The target is dihydroneopterin aldolase from Alphaproteobacteria, an enzyme of folate biosynthesis. The site is a patch where one of its helices lies beside a strand, and the binder is a 78-residue minibinder with three helices.

Target sequence: MIRKQRSIAVENLVVSASIGIYPHEHEAPQRVRLSFDAEVALPDSLSDDFSNVLSYEVFVNTARAMMLEGHFNLLETLVDELADRVFSDTRMISLRVKGEKLDVFEDAESASVTVTLSREP

Starting binder sequence: QSIADMSEEDRARYRALPAEVASNMDEWQDEFEAEFGRLVSSEEAFAAAREAMQYARENENYDLDEAKRVFMEFLRNQ

Structure prediction before any mutation:
Amino acid sequence: MIRKQRSIAVENLVVSASIGIYPHEHEAPQRVRLSFDAEVALPDSLSDDFSNVLSYEVFVNTARAMMLEGHFNLLETLVDELADRVFSDTRMISLRVKGEKLDVFEDAESASVTVTLSREP
Amino acid sequence: QSIADMSEEDRARYRALPAEVASNMDEWQDEFEAEFGRLVSSEEAFAAAREAMQYARENENYDLDEAKRVFMEFLRNQ
């Protein structure tokens, strides 16, 4: 009588993002640190075969692709769009995405936005 | 030249190329480091990937092998 709940995560992925509203921010990318945590559905049968499970590689690949598509004005928009794209896989029950600008304040580690998505019953 | 002026085939490849480059960045970086013995930072890898995307847009050449060539050439010239 064991219940299983599975979460997958990628923590502290640093990407080079074109982000910000100021002209100099269009000319030089900034470090953004992304963290993903998702509750995922268990497959009907589980084997040692990655084709049967949702891969945490989706977080990394989606984030990297977005960084190559163009410029974002706001961290909020970047994190919202990233979360929406990742959450399109319906095997994902809930998702939390945190995005951090690492270089905003000299005396703070980061300034961040966190988005949490869940499916309505 | 805008996306609207592209053929349907070119528009499809234009939209797909960022995802294809992103999926291959780790492998391309590993290949470069093994061949040239120089570590590549994340910032350099993204710069190389951006250069490949800029090349594709400017030359209307959305071939993944060409993107890899540009990526590798950028890293060699750093």

All structures and outcomes here come from computation, and none reflects a measured affinity.

In the starting model, the binder's first helix rests against the target helix. Binder Pro18 meets target Leu68 and Glu69, binder Val21 also touches Leu68, binder Ala22 lies against target Arg64 and Ala65, and binder Asp26 forms a salt bridge with that arginine. From the binder's second helix, Phe46 reaches target Val15, Ser16, Arg64 and Met67. Binder Ala49 sits against target Leu68, while binder Arg50 and Arg57 hydrogen-bond to target Ser16 and the Leu68 backbone, respectively.

Each mutant is made from, and compared with, the best design so far, called the template.

Would you expect D26E, R50M and R57V together to loosen the binder's hold on the target?

Prediction: Yes, it loosens, and the template stays. All three original residues make polar contacts, with target Arg64, Ser16 and Leu68. Glutamate keeps aspartate's charge at a longer reach, but methionine and valine cannot supply arginine's side-chain hydrogen bonds. The mutant has no reliable modelled placement, so the blame cannot be divided.

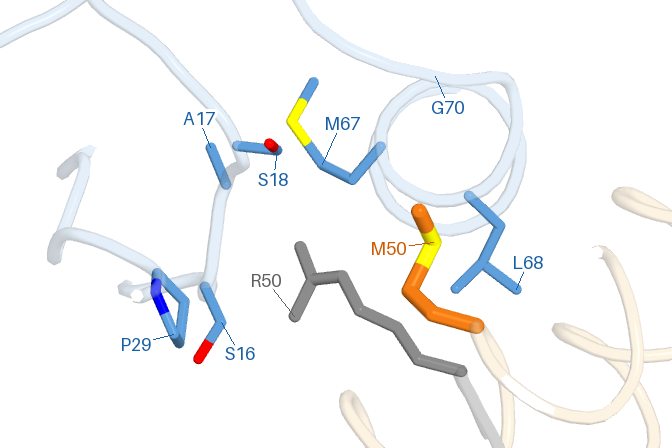
R50M near target Ser16, Pro29, Met67 and Leu68, with the old side chain gray, the new one orange and target residues blue. In every panel, a dashed line is a polar contact in that particular model; some don't hold up in repeat predictions, and the text doesn't count them.

How would you characterise the effect of V21E, F46H and R57E on binding?

Prediction: Very unfavourable, with binding expected to suffer badly. Binder Val21 and Arg57 both contact target Leu68, and binder Phe46 spans the target's strand and helix. Placing acids beside a leucine while making the ring more polar plausibly spoils a hydrophobic patch, although no dependable complex emerges to show it.

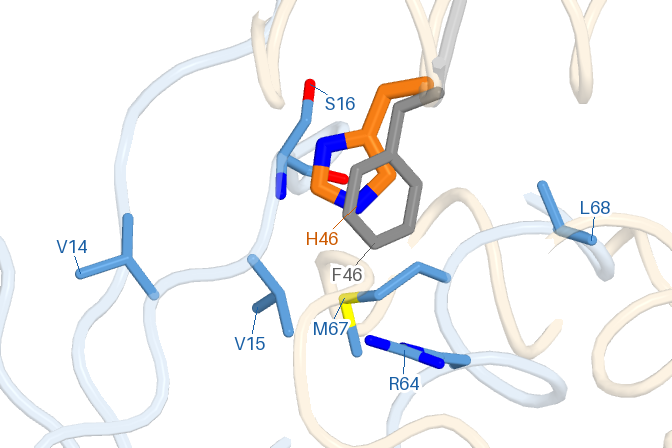
F46H, laid onto the template's pose, beside target Val15, Ser16, Arg64 and Met67.

Does P18Y improve, impair or maintain binding, in your estimate?

Prediction: It likely impairs binding severely. Binder Pro18 fits against target Leu68 and Glu69, and with tyrosine there the binder's position becomes uncertain. A reasonable inference is that the two helices pass too closely here to admit a large ring.

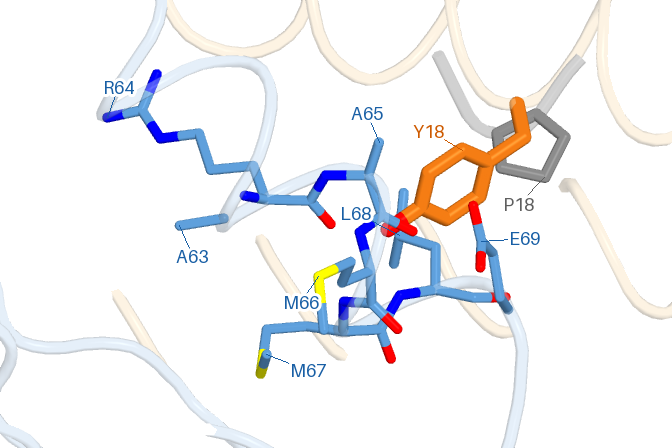
P18Y, superimposed on the template's pose, near target Ala65, Leu68 and Glu69.

Would you expect M25L, F46Q and E73D to weaken the binder's grip?

Prediction: Yes, by a wide margin. Binder Met25 only grazes target Arg64 and Leu68, and binder Glu73, in the third helix, has no lasting contact. Removing the well-packed ring of binder Phe46 is therefore the chief suspect, but the mutations come together and their new contacts cannot be trusted.

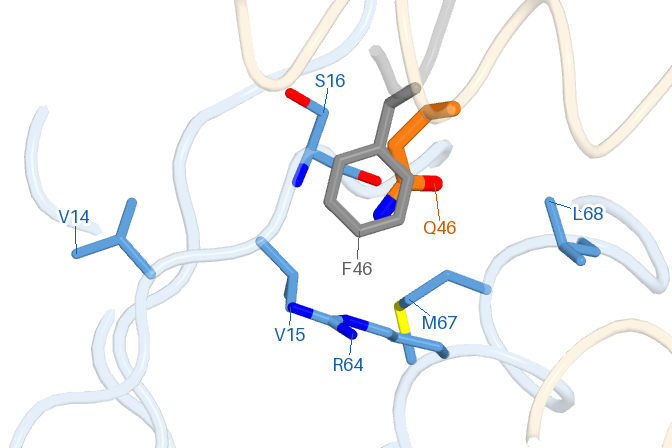
F46Q among target Val15, Ser16, Arg64 and Met67.

What effect do F46L, A49V and E60G have on binding?

Prediction: A strongly unfavourable one, and no convincing pose remains. Leucine keeps binder position 46 hydrophobic but lacks the broad ring, while valine adds bulk where binder Ala49 already touches target Leu68. Either could disturb the fit. Binder Glu60 lies in a loop and does not steadily engage the target.

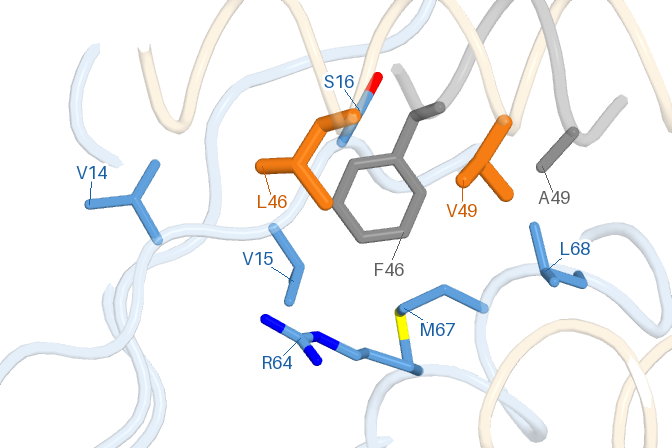
F46L and A49V with target Val15, Ser16, Arg64, Met67 and Leu68.

Would you estimate that A22G improves, impairs or maintains binding?

Prediction: It likely improves binding, and this mutant becomes the template. Binder Ala22 presses against target Arg64 and Ala65, whereas glycine only brushes target Arg64 and Leu68. Meanwhile, binder Arg50 gains a hydrogen bond to the backbone of target Met67. Glycine usually costs a helix some stability, but losing the methyl group may let this binder settle more comfortably.

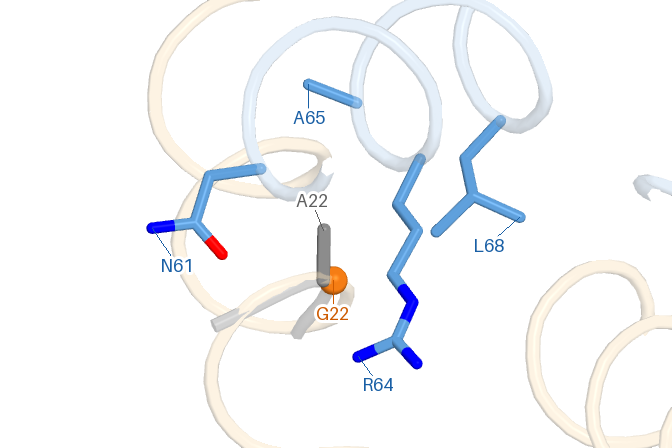
A22G opposite target Asn61, Arg64, Ala65 and Leu68.

Would you expect A49I to loosen the hold?

Prediction: Yes, greatly. The methyl group of binder Ala49 already reaches target Leu68, and the isoleucine mutant cannot be placed with confidence. Isoleucine and leucine are chemically compatible, so the likelier problem is space: a larger, branched side chain may prop the surfaces apart.

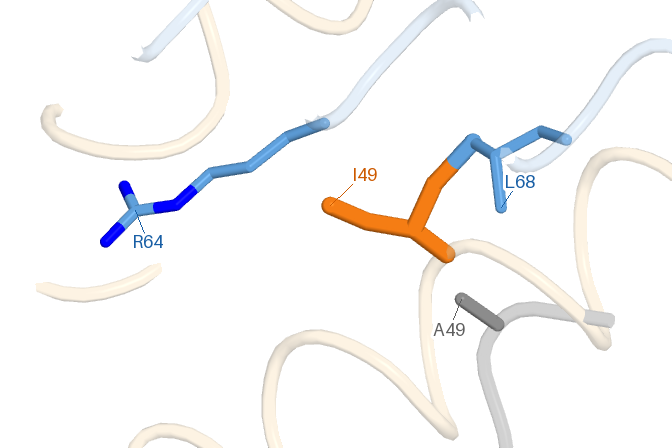
A49I next to target Arg64 and Leu68.

How would you characterise F46H on its own?

Prediction: Highly unfavourable for binding. The contacts of binder Phe46 with target Val15, Ser16, Arg64 and Met67 give way to an uncertain complex. Histidine is aromatic too, but smaller and more polar, which suggests that this spot needs phenylalanine's size and nonpolar face as well as its flat shape.

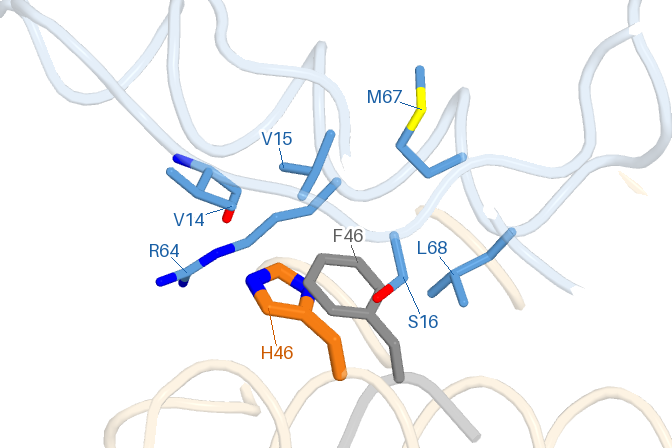
F46H surrounded by target Val15, Ser16, Arg64 and Met67.

Do A19I, D26N and R50Q improve, impair or maintain binding?

Prediction: They likely impair it sharply, leaving the pose unresolved. Binder Ala19 only skims target Ala65. Asparagine removes the charge that pairs binder Asp26 with target Arg64, and glutamine may be too short to replace binder Arg50 at target Ser16, Pro29 and Met67. The separate costs are unknown.

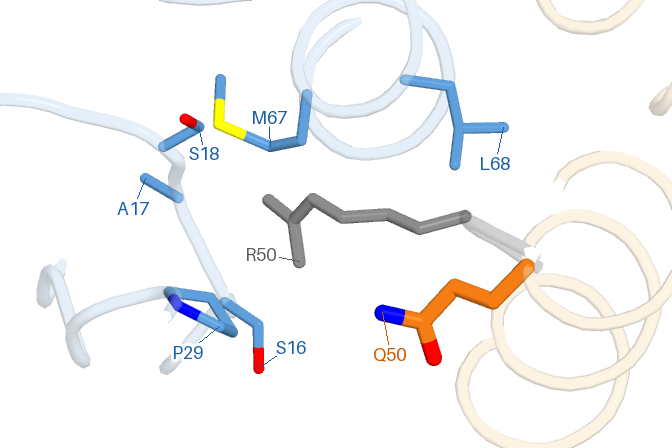
R50Q facing target Ser16, Pro29 and Met67.

Would you expect P18L, E43K and R50K to slacken the binder's hold?

Prediction: Yes, drastically, and no trustworthy arrangement is found. Leucine enlarges binder position 18 against target Ala65, Leu68 and Glu69, and E43K puts a positive charge near target Arg31. Lysine preserves the charge of binder Arg50 but lacks its forked guanidinium group, which can bridge several acceptors. Any of these could contribute.

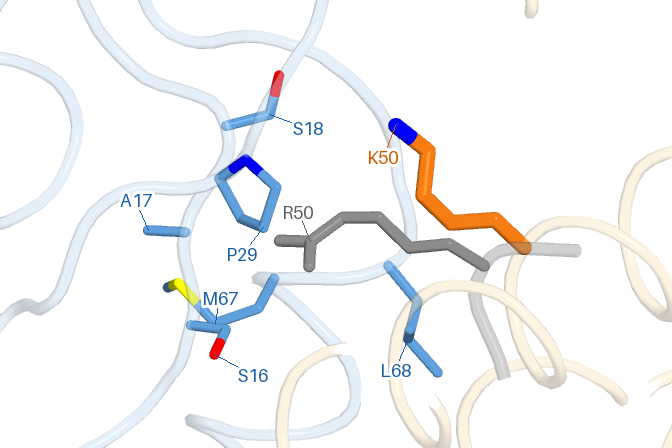
R50K near target Ser16, Pro29 and Met67.

How would you describe the effect of R15N, P18A and A19W on binding?

Prediction: Very favourable, and all three mutations join A22G in the template. Where binder Ala19 hardly reaches target Ala65, tryptophan lies across target Asn61, Thr62 and Ala65. Binder Ala18 touches the target helix more lightly than proline does, and binder Asn15 meets target Glu69, whereas the arginine it replaces has no steady partner. The unchanged binder Tyr14 now also rests on Glu69 and hydrogen-bonds to the backbone of target Leu68. Trimming one position while extending its neighbour may match the surface better, though no single mutation can take the credit.

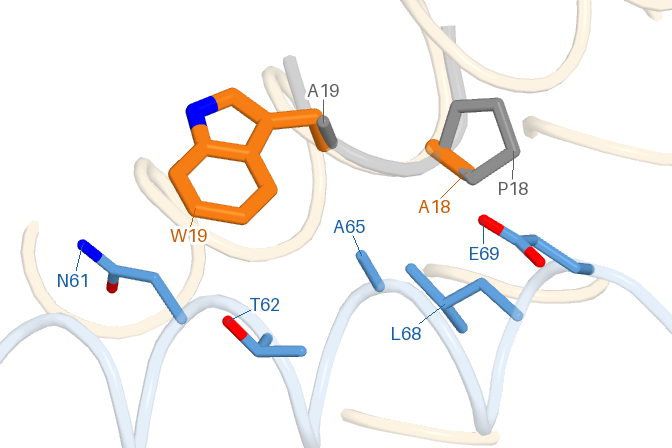
P18A and A19W along target Asn61, Thr62, Ala65, Leu68 and Glu69.

Is R50M likely to improve, impair or maintain binding?

Prediction: It likely impairs binding. Methionine still lies against target Ser16 and Pro29, but arginine's hydrogen bonds to the Ser16 side chain and the backbones of target Ser16 and Met67 disappear. Binder Phe46 also loses touch with Met67. Nonpolar contact alone seems unable to replace these polar links.

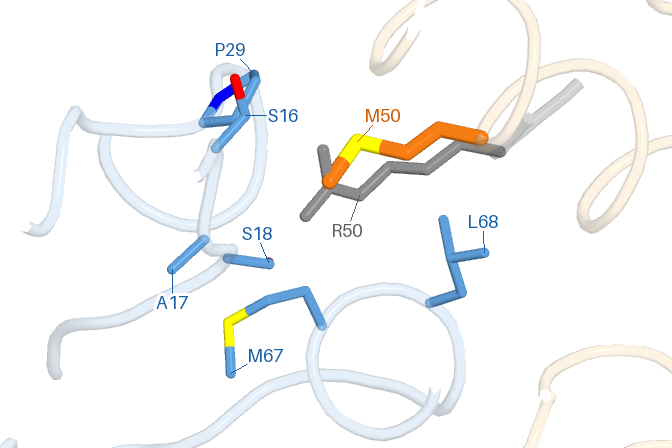
R50M alongside target Ser16, Pro29 and Met67.

Would you expect N15R, F46Q and F74Y to loosen the grip?

Prediction: Yes, it loosens. Binder Arg15 adds a salt bridge with target Glu69 but approaches the like charge of target Arg85. Binder Gln46 hydrogen-bonds to the backbones of target Val14 and Ser16 while giving up target Arg64 and Met67, and binder Arg50 loses its hydrogen bonds. Binder Met53 gains contact with target Leu68, and binder position 74 stays off the interface. The losses apparently outweigh the gains.

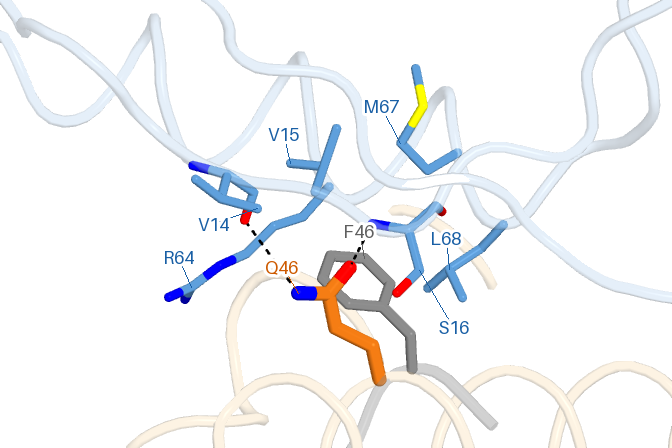
F46Q with target Val14, Val15, Ser16, Arg64 and Met67.

How would you characterise the effect of N77A?

Prediction: Neutral, with binding essentially unaltered, so the template keeps Asn77. Neither asparagine nor alanine at this third-helix position makes a lasting contact with the target, which probably explains the indifference.

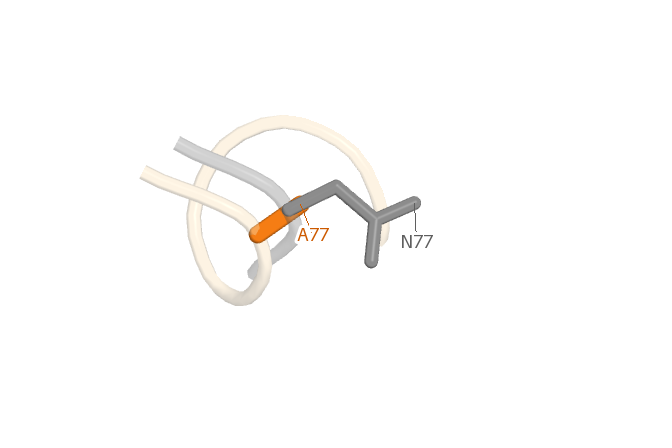
N77A on the binder, with no target residue near enough to draw.

Do you estimate that Y14L, W19Q and F46M improve, impair or maintain binding?

Prediction: They likely impair it heavily. The binder gives up the rings that meet target Glu69, the target helix around Asn61, and the patch between target Val15 and Met67. Leucine also lacks tyrosine's hydrogen-bonding hydroxyl. Lost aromatic packing is a plausible cause, but without a credible pose or separate mutants the three effects remain entangled.

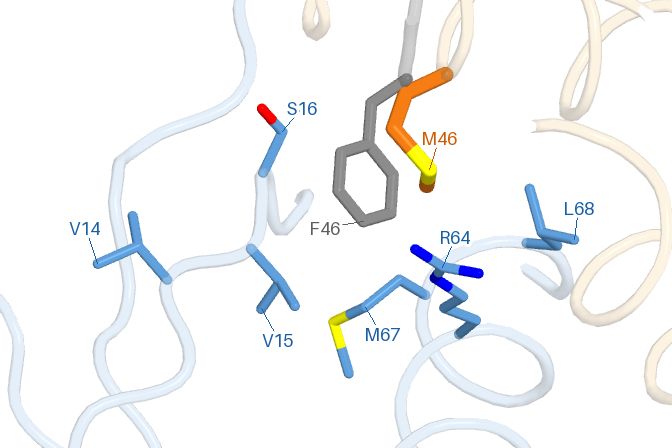
F46M beside target Val15, Ser16, Arg64 and Met67.

Would you expect A34R to loosen the binder's hold?

Prediction: No, the hold is about the same, and the mutation is not carried forward. Binder position 34 lies farther along the first helix than the contacting stretch, and even arginine's long side chain finds no steady partner on the target.

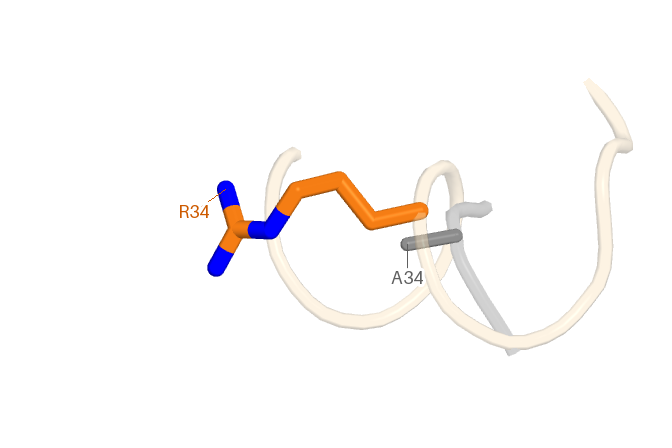
A34R on the binder, with no target residue within drawing range.

What is the effect of S42Y, E43R and R50A on binding?

Prediction: Strongly unfavourable. The binder shifts, and its positions 42 and 43 trade glancing contacts with target Val14 and Arg31 for new ones. The tyrosine lies on target Glu27, Ala28 and Pro29, while the arginine meets target His26 and forms a salt bridge with Glu27. However, binder Ala50 makes none of arginine's hydrogen bonds, binder Trp19 leaves target Ala65, and binder Phe46 leaves target Val15 and Arg64. New contacts at the edge seem poor compensation for a disturbed centre.

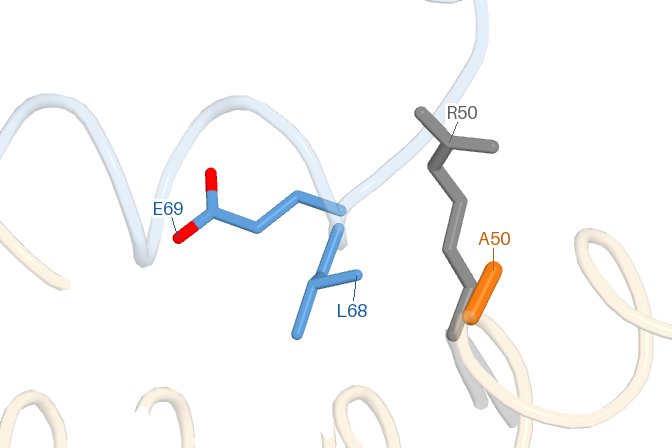
R50A near target Leu68 and Glu69, with the template laid onto the mutant's pose.

Are N15D, D26L and R50A likely to improve, impair or maintain binding?

Prediction: They likely impair it greatly, and the model settles on no clear placement. Binder Asp15 would bring a negative charge beside target Glu69, binder Leu26 cannot form a salt bridge with target Arg64, and binder Ala50 lacks the side chain that bonds to target Serine 16 and Met67. Each is a plausible liability.

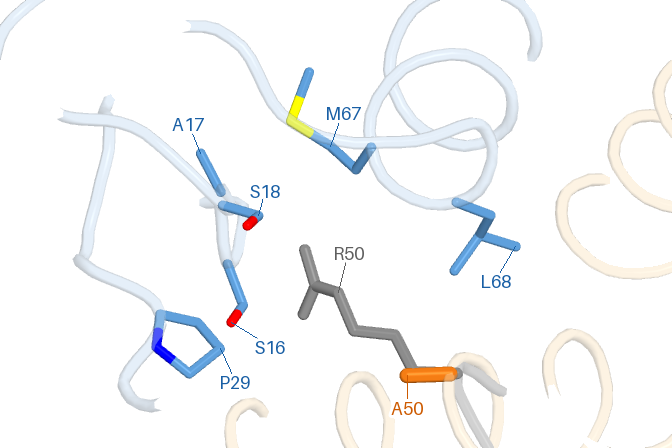
R50A, overlaid on the template's pose, near target Ser16, Pro29 and Met67.

Would you expect F46Q alone to loosen the hold?

Prediction: Yes, it loosens, and the template stands. Glutamine stays against the target strand and hydrogen-bonds to its backbone at Val14 and Ser16, but lets go of target Arg64 and Met67. Binder Met53 picks up target Leu68, while binder Arg50 loses its hydrogen bonds. F46Q thus suffices for the rearrangement seen alongside N15R and F74Y, suggesting that the phenyl ring also helps position binder Arg50.

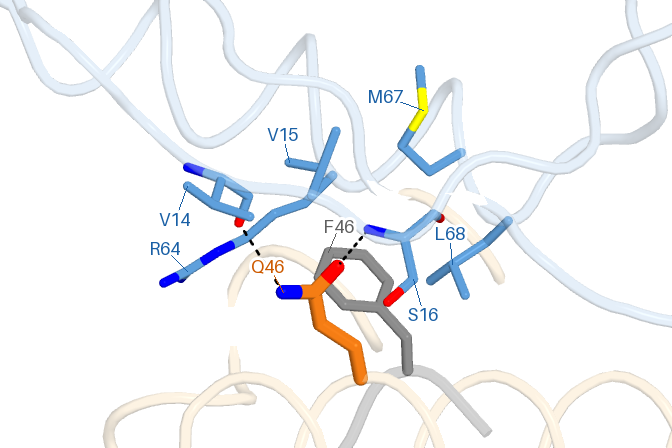
F46Q next to target Val14, Val15, Ser16, Arg64 and Met67.

The best design overall carries R15N, P18A, A19W and A22G. It has a confidently modelled interface and is predicted to bind far better than the starting binder.

Final binder sequence: QSIADMSEEDRARYNALAWEVGSNMDEWQDEFEAEFGRLVSSEEAFAAAREAMQYARENENYDLDEAKRVFMEFLRNQ

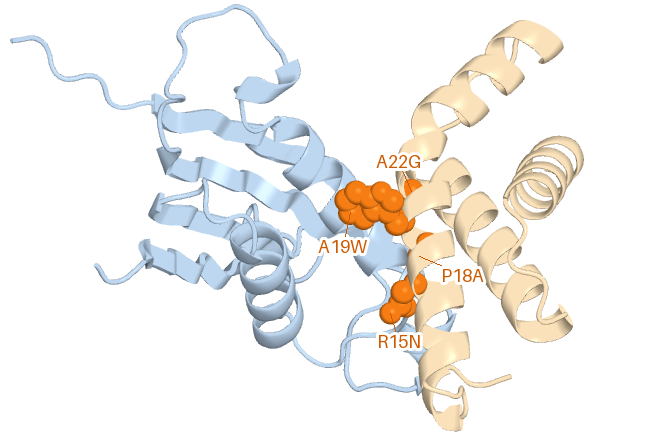
The whole final complex, with the target pale blue, the binder pale orange and the side chains that differ from the start as orange spheres.

The predictions favour a binder that grips the target's strand and helix together. On the binder's second helix, position 46 prefers phenylalanine, whose nonpolar ring spans target Val15, Ser16, Arg64 and Met67. Binder position 50 prefers arginine, which hydrogen-bonds to target Ser16 and Met67 while resting on Pro29. Every mutant that replaces either residue fares worse in the models, including those that change nothing else. Between them, binder position 49 appears to need something as small as alanine against target Leu68.

On the binder's first helix, the predictions favour glycine at 22 and the combination of Asn15, a small Ala18 and a broad Trp19, with Tyr14 bonding to the target backbone at Leu68. The best design also keeps hydrophobic binder Val21 against target Leu68 and acidic binder Asp26 opposite target Arg64, although neither is tested alone.

The computed results argue against bulk at binder positions 18 and 49, polar replacements at 46, and trading the hydrogen bonds of Arg50 for nonpolar or peripheral contacts. The mutations at binder positions 34 and 77, off the interface, offer no predicted gain.